# Shaping a nanobody against a DUF3562 protein

The target is a DUF3562 domain-containing protein from Microbacterium, possibly just one domain of it.

Target sequence: MSEDKVADEAKAIVEITERLRERFPDASPQSVADAVEAARASFSESKVRDFIPVLIERDAKQRLKAARSQ

Starting nanobody: EVQLVESGGGLVQPGGSLRLSCAASGFKLKNYEFSWVRQAPGKGLEWIGRINPPDDIKYNPSLKSLVTISRDNSKNTLYLQMNSLRAEDTATYYCAKLQPTRRSRSYRSYHAAYWGQGTTVTVSS

Computed backbone of the complex, before any changes:
């Protein structure tokens, strides 16, 4: 993955984390960060990277919703 | 109000075909970018493909031979045609409206602000 694409994906991760913190204000900042990183890790082997941030955000949101239900 | 409603899911036999629909309301579908995504029970999300205006379609290479994305602008509806279905294609299928959040050297960073509720496909004998 090129240096530009790595930087773009990293910026997307920051934006995702910020949006999820706003959506889940009762979740600790660390629990949001953990959910985003778990989601990111689950897609680490995907070769098609253009839409991975979209999937990361959806997956992390699902993880945070599940944690609230418990 | 912006809505996406998937439909067309159900029980289908292995080897069968199914066409899923994603009806859009509150905006004209032809002006925007969309993805189909699926999630099998107990599995992670898997990107199927996307369609950009006017008709720039890209597929996940591992699914390319099984699926076709199309749209009917007069019905404001996006379609996913699936063929030769197998048990591993059992999943909830979603359409998502993509919104650009950032540009980098002609590439877009996307955010999916609107998702449908999903439609469930079960492939079973």
């Amino acid at each position: 993955m090129s240096e530009d694409k790595v930087a773009d994906e990293a910026k997307a991760i920051v934006e995702i984390t910020e949006r999820l913190r706003e959506r889940f204000p009762d979740a600790s900042p660390q629990s949001v960060a953990d959910a985003v990183e778990a989601a990111r890790a689950s897609f680490s082997e995907s070769k098609v990277r253009d839409f991975i941030p979209v999937l990361i955000e959806r997956d992390a949101k699902q993880r945070l919703k599940a944690a609230r239900s418990q | 109000e912006v809505q996406l409603v998937e439909s067309g899911g159900g029980l289908v036999q292995p080897g069968g075909s199914l066409r899923l629909s994603c009806a859009a309301s509150g905006f004209k579908l032809k002006n925007y970018e969309f993805s189909w995504v699926r999630q099998a029970p107990g599995k992670g999300l898997e990107w199927i493909g996307r369609i950009n205006p006017p008709d720039d379609i890209k597929y996940n290479p591992s699914l390319k031979s099984l699926v076709t994305i199309s749209r009917d602008n007069s019905k404001n509806t996006l379609y996913l045609q699936m063929n030769s279905l197998r048990a591993e294609d059992t999943a909830t299928y979603y359409c998502a409206k993509l919104q650009p959040t950032r540009r980098s050297r002609s590439y877009r960073s996307y955010h999916a602000a609107y998702w449908g509720q999903g439609t469930t496909v079960t492939v079973s004998s």

The site on the target includes a hydrophobic patch (Val48, Phe51, Val54 and Leu55) with Asp50 alongside, and a charged helix carrying Asp4, Asp8, Lys11, Glu15 and Arg19. Numbering is sequential along each chain, without an antibody scheme.

Every structure and binding outcome here is a computed prediction, with nothing measured. Each step makes substitutions in the running best, initially the starting nanobody, and they carry forward only if the variant ranks better.

## Around Phe51 and along CDR3

Step 1. What do R50V and L98S do together? The binder's Arg50, in CDR2, rests on target Phe51, and Leu98, in CDR3, touches target Phe51 and Val54.

Result: The variant ranks worse and has no reliable pose. Smaller side chains may leave Phe51 poorly covered, though neither substitution can be singled out.

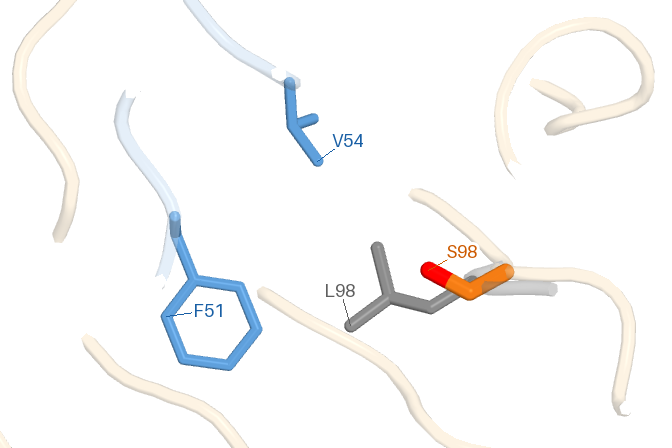
L98S overlaid on the earlier pose, with the old side chain gray, the new one orange, and target Phe51 and Val54 blue. Here and below, any dashes link polar atoms that lie close in one sampled model; the description keeps to bonds found in a majority of the models.

Step 2. How about S104R and Y110I in CDR3? Ser104 hydrogen-bonds to target Asp8, and Tyr110 lies against target Phe51.

Result: It ranks about the same. Ile110 touches Phe51 and Val54, while Arg104 finds no steady partner. Target Glu15 trades its bond with binder Thr101 for bonds with Tyr107 and Ser109, so gains may offset losses.

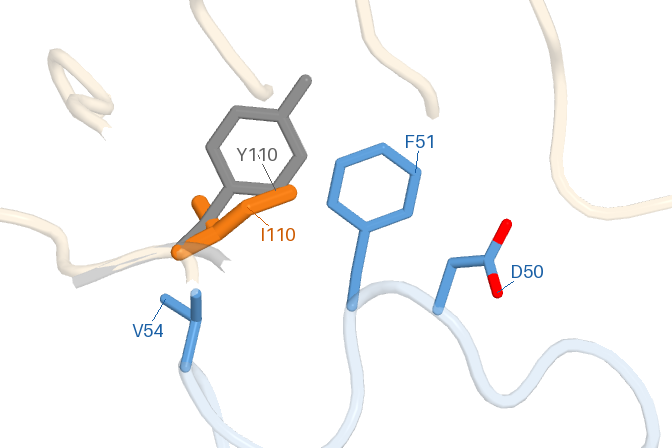
Y110I beside target Asp50, Phe51 and Val54.

Step 3. What follows from S35Y and R50L? Ser35, in CDR1, only grazes target Phe51, while Arg50 packs against it.

Result: This pair ranks worse. The complex cannot be placed with confidence, so crowding by tyrosine and loss of the arginine contact remain only possibilities.

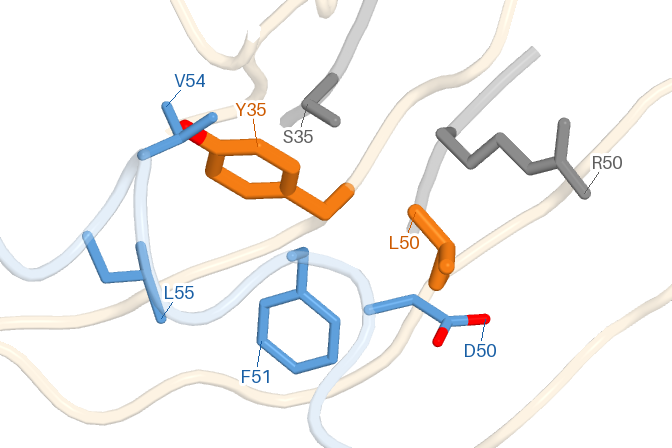
S35Y and R50L with target Asp50, Phe51, Val54 and Leu55.

Step 4. Does R103I matter? Arg103, in CDR3, has no lasting contact with the target.

Result: The ranking is essentially unchanged. Isoleucine finds no partner either, suggesting that this position lies outside the interface.

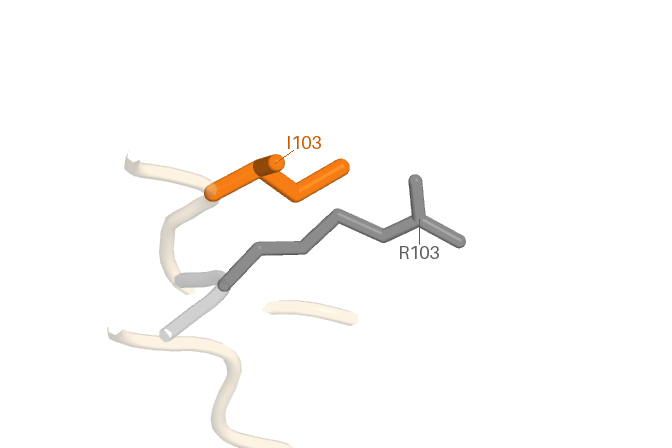
R103I, with no target residue near enough to draw.

Step 5. What happens with K58Y, R105Y and Y110L? Lys58, in CDR2, forms a salt bridge with target Asp50, Arg105 has no steady partner, and Tyr110 meets target Phe51.

Result: The trio ranks worse, with no dependable pose. Removing the salt bridge is a plausible cause, but this step does not isolate it.

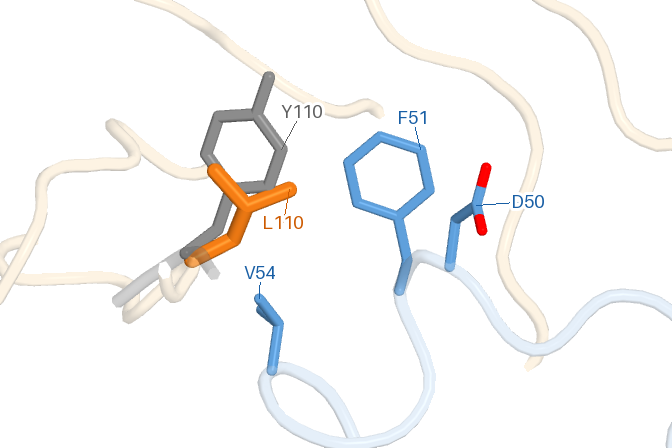
Y110L near target Asp50, Phe51 and Val54.

Step 6. How do R102H, S104T and Y110D fare? Arg102 pairs with target Glu15 while lying against the like-charged Lys11. Ser104 bonds to target Asp8, and Tyr110 touches target Phe51.

Result: Together they rank worse, and no convincing pose emerges. A lost salt bridge or a carboxylate beside the hydrophobic patch could be responsible.

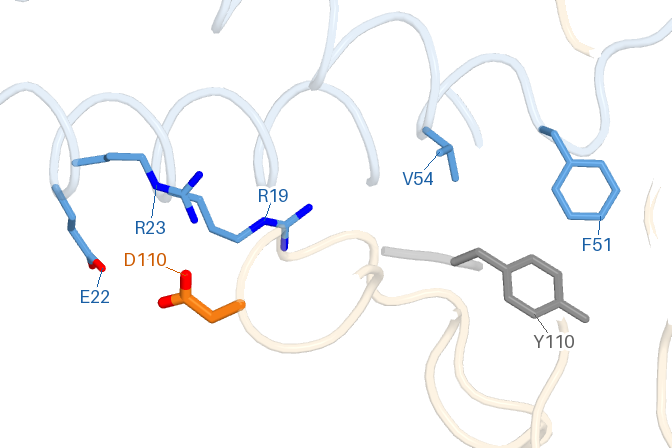
Y110D overlaid on the earlier pose, with target Arg19, Glu22, Arg23, Phe51 and Val54.

Step 7. What about R50W with H111N? Arg50 contacts target Phe51, while His111, in CDR3, hydrogen-bonds to target Arg19 and Glu57 and leans on that arginine.

Result: The design ranks about level. Trp50 keeps the Phe51 contact, and Asn111 retains only a backbone hydrogen bond to Arg19. New packing between binder Trp115 and target Leu55 may help compensate.

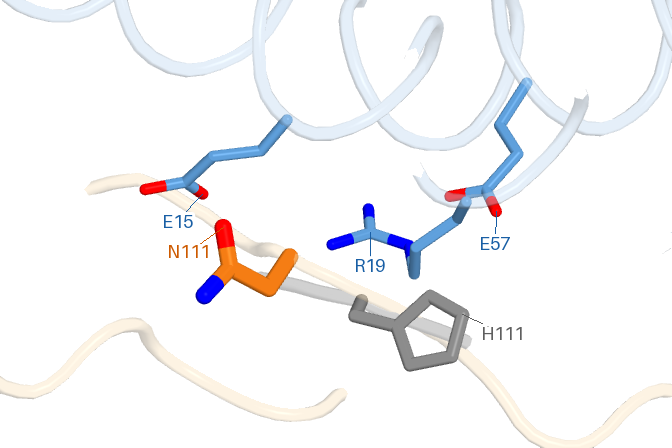
H111N with target Glu15, Arg19 and Glu57.

Step 8. What does Y110S do alone? It removes the ring that lies against target Phe51.

Result: The rank hardly moves. Ser110 just brushes target Val54, so the tyrosine ring appears dispensable.

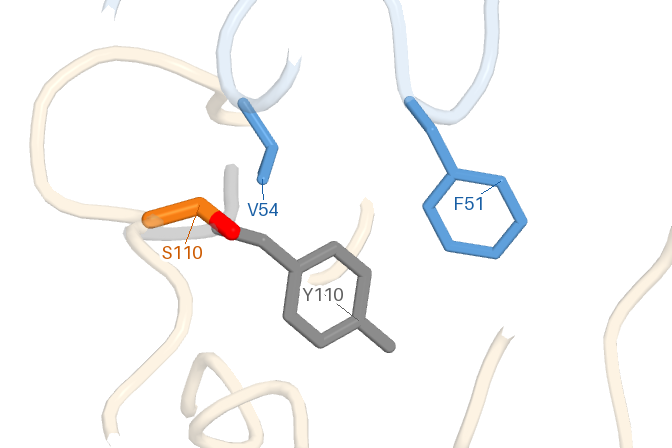
Y110S beside target Phe51 and Val54.

Step 9. And R105N with Y110I? Arg105 makes no consistent contact, whereas Tyr110 sits on target Phe51.

Result: This also ranks about the same. Asn105 stays unengaged, and Ile110 reaches Phe51 and Val54. Position 110 seems tolerant of several uncharged side chains.

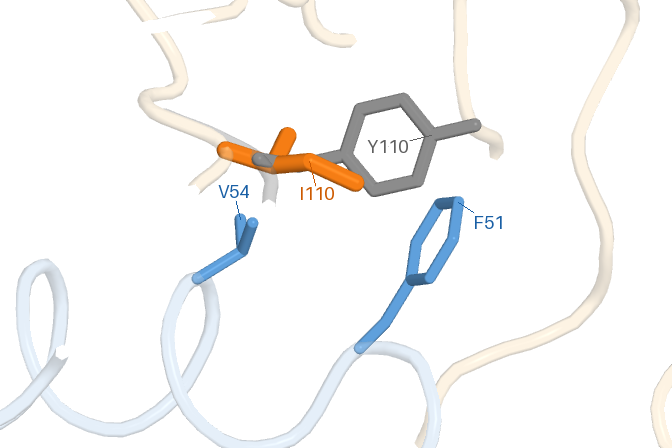
Y110I against target Phe51 and Val54.

Step 10. What comes of L98W, T101S and S109L in CDR3? Leu98 covers target Phe51 and Val54, Thr101 hydrogen-bonds to target Glu15, and Ser109 skims target Ala12 and Glu15.

Result: The ranking stays about where it was, though the pose shifts. Trp98 keeps both hydrophobic partners, Ser101 loses its bond, and Leu109 grazes Glu15. The interface seems to accommodate the larger ring without net benefit.

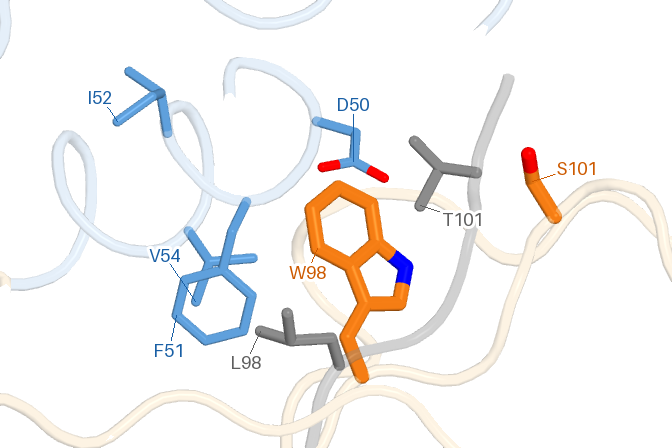
L98W and T101S with target Asp50, Phe51, Ile52 and Val54, the old binder overlaid on the new pose.

## CDR1 and the helix-facing part of CDR3

Step 11. What does S35T change? In the starting nanobody, still the running best, Ser35 scarcely reaches target Phe51.

Result: It ranks better, and S35T carries forward. Thr35 has no steady contact. Elsewhere, binder Arg102 loses its like-charge approach to target Lys11, and Ser104 loses its bond to target Asp8. These contacts do not clearly explain the gain.

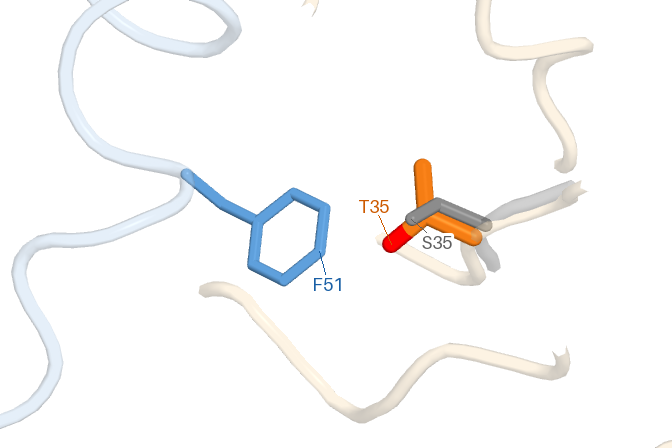
S35T near target Phe51.

Step 12. What happens with T35L and S109L? Neither Thr35 nor Ser109 steadily touches the target in the running best.

Result: The pair ranks better, and both are kept. Leu35 packs against target Phe51, and Leu109 against target Asp8. The binder's framework Trp47 gains contact with target Leu55 and a hydrogen bond to the Asp50 backbone, while binder Ser106 bonds to Asp8. Leucine may fill a gap beside Phe51, but this step cannot divide the credit.

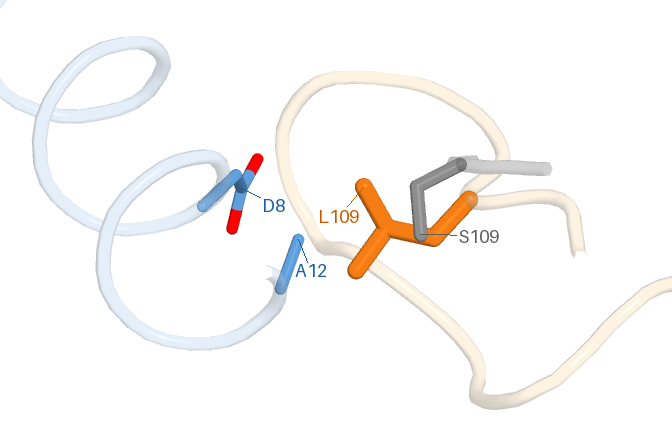
S109L with target Asp8 and Ala12.

Step 13. How do K30S, T101H and Y107R play out? Lys30, in CDR1, has no steady partner, Thr101 bonds to target Glu15, and Tyr107 rests on target Lys5 and Asp8.

Result: The combination ranks worse. None of the new residues holds a contact, and binder Ser106 loses its bond to Asp8. Reduced contact with the charged helix is a likely reason.

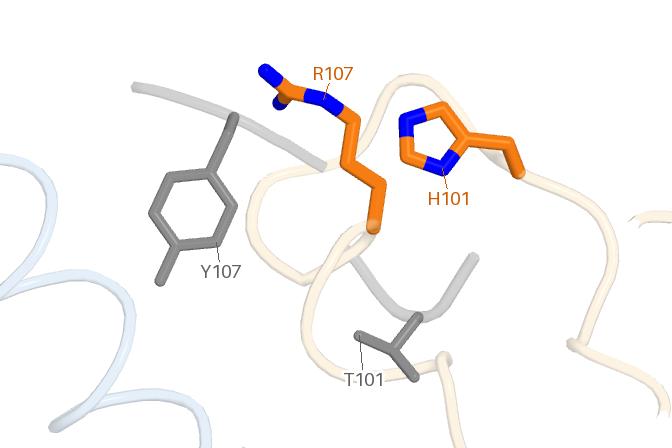
Y107R and T101H, the old binder overlaid on the new pose, with no target residue near enough to draw.

Step 14. What about S104T, S106G and Y107R? In the running best, both serines hydrogen-bond to target Asp8, and Tyr107 touches target Lys5 and Asp8.

Result: This set ranks worse. Arg107 forms salt bridges with target Asp4 and Asp8 and bonds to the Asp4 backbone, but Thr104 and Gly106 are unengaged. The lost serine bonds, or glycine's flexibility, may outweigh the new charge pairing.

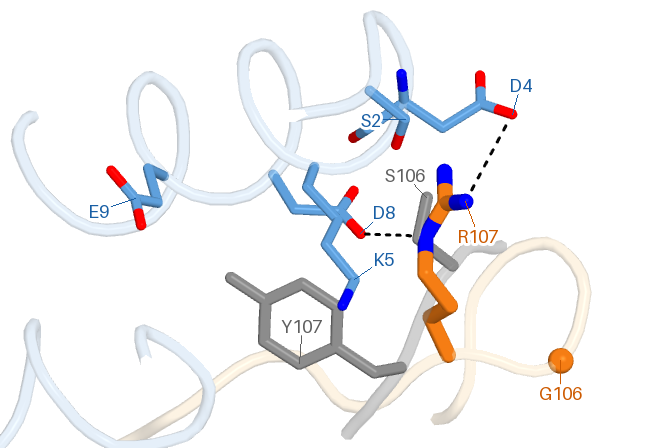
Y107R and S106G with target Ser2, Asp4, Lys5, Asp8 and Glu9.

## The Asp50 and Phe51 loop and the Asp8 helix

Step 15. What if L35T restores threonine while Leu109 stays? Leu35 currently lies against target Phe51.

Result: The reversal ranks worse. Thr35 makes no steady contact, and binder Trp47 loses its contacts with target Asp50 and Leu55. This isolates a contribution from Leu35, probably through hydrophobic packing that also helps seat Trp47.

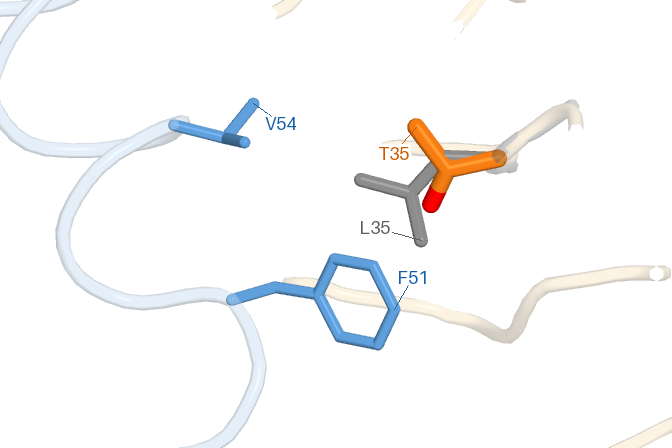
L35T beside target Phe51 and Val54.

Step 16. Does R103F make a difference? Arg103 still has no regular partner on the target.

Result: It ranks much the same. Phenylalanine stays unengaged, as isoleucine does, again suggesting a position outside the interface.

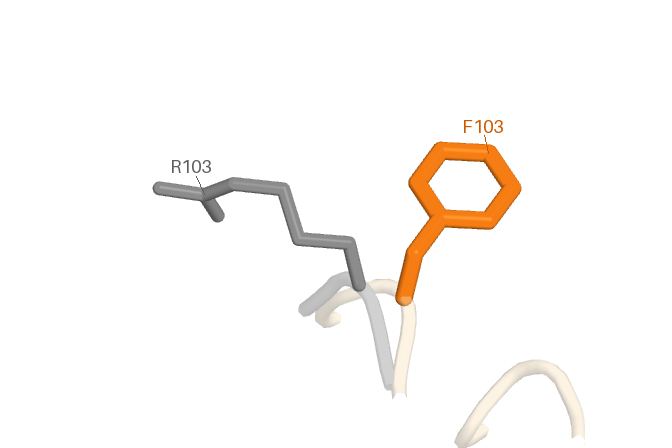
R103F, with no target residue within drawing range.

Step 17. What does K58S do? Lys58 pairs its positive charge with target Asp50.

Result: The variant ranks worse. Ser58 has no steady contact, and binder Trp47 also loses hold of Asp50. The salt bridge probably helps position this target loop, which a short, neutral serine cannot readily reach.

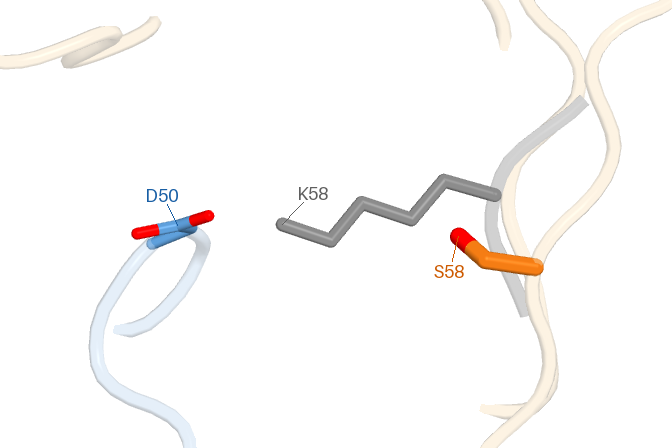
K58S with target Asp50.

Step 18. How does L35Y fare? It puts an aromatic ring where leucine meets target Phe51.

Result: It ranks far worse. Tyr35 touches target Phe51, Val54 and Leu55, but binder Val37 loses Leu55 and binder Trp47 loses Asp50. The bulky ring probably gains its contacts by disrupting the framework's fit.

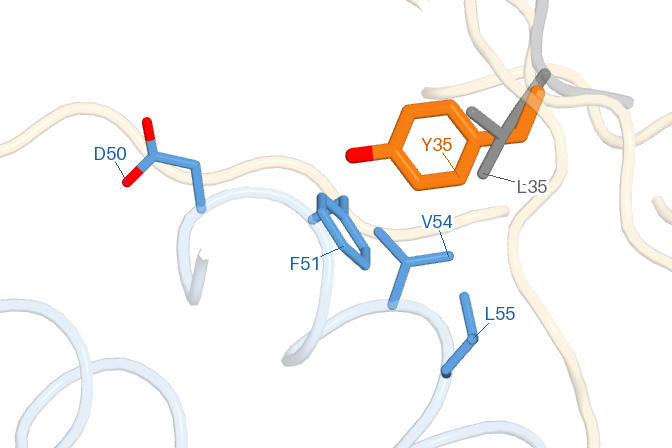
L35Y among target Asp50, Phe51, Val54 and Leu55.

Step 19. What do S104H, R105H and Y107M bring? Ser104 bonds to target Asp8, Arg105 grazes it, and Tyr107 lies against target Lys5 and Asp8.

Result: The design ranks better, and all three are kept. His104 packs against target Asp8 and Lys11. His105 touches target Asp4 and makes both side-chain and backbone hydrogen bonds to Asp8, while Met107 adds packing and a backbone bond there. Binder Trp47 loses its Asp50 contacts, but a closer fit around Asp8 may more than compensate. No single substitution can take the credit.

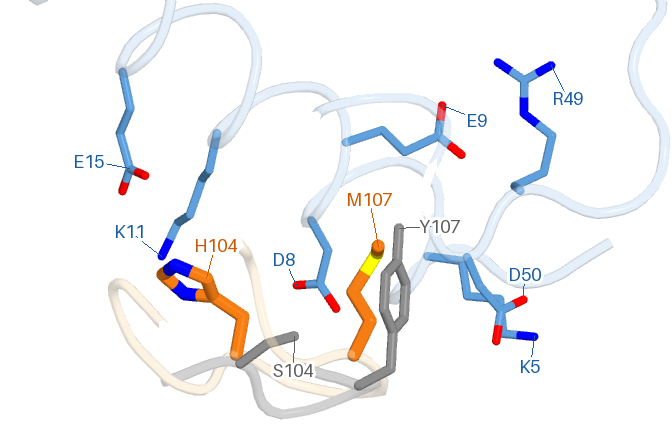
Y107M and S104H with target residues including Lys5, Asp8, Lys11 and Glu15.

## What this target wants from a binder

The overall best is the design from step 19, which ranks far better than the start and has a moderately confident predicted interface. Its net substitutions are S35L, S104H, R105H, Y107M and S109L.

Final nanobody: EVQLVESGGGLVQPGGSLRLSCAASGFKLKNYEFLWVRQAPGKGLEWIGRINPPDDIKYNPSLKSLVTISRDNSKNTLYLQMNSLRAEDTATYYCAKLQPTRRHHSMRLYHAAYWGQGTTVTVSS

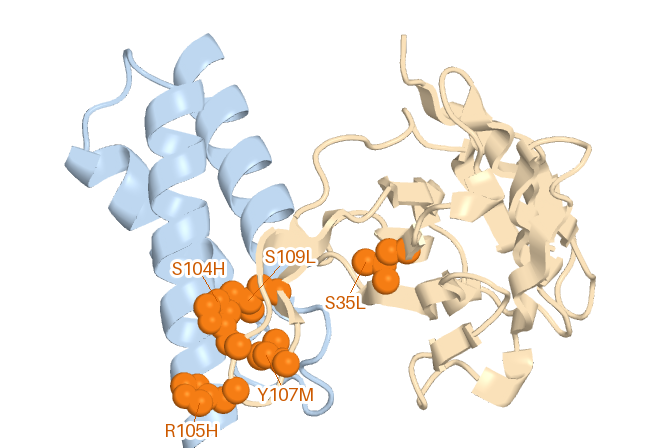
The final complex, with the target pale blue, the binder pale orange, and side chains that differ from the start as orange spheres.

The predictions favor a fitted hydrophobic cover over the target's Phe51 patch. Binder Leu35 and Leu98 provide it along with framework Val37, Leu45, Trp47 and Trp115, and Arg50 and Tyr110 also touch Phe51. The clearest preferences are a medium-sized aliphatic side chain at 35 and a long, positive one at 58, opposite target Asp50.

Along the charged helix, the predictions favor a CDR3 that surrounds target Asp8 with hydrogen bonds and packing, here through His104, His105, Ser106 and Met107 as a group. Binder Thr101 and His111 add polar contacts, while positions 103 and 110 allow some freedom.

The changes to avoid are tyrosine or a small polar residue at 35 and loss of the lysine at 58. On the weaker evidence of combined substitutions, the predictions also disfavor shrinking 50 and 98 together, placing an acid at 110, and stripping CDR3's bonds to Asp8 while putting arginine at 107.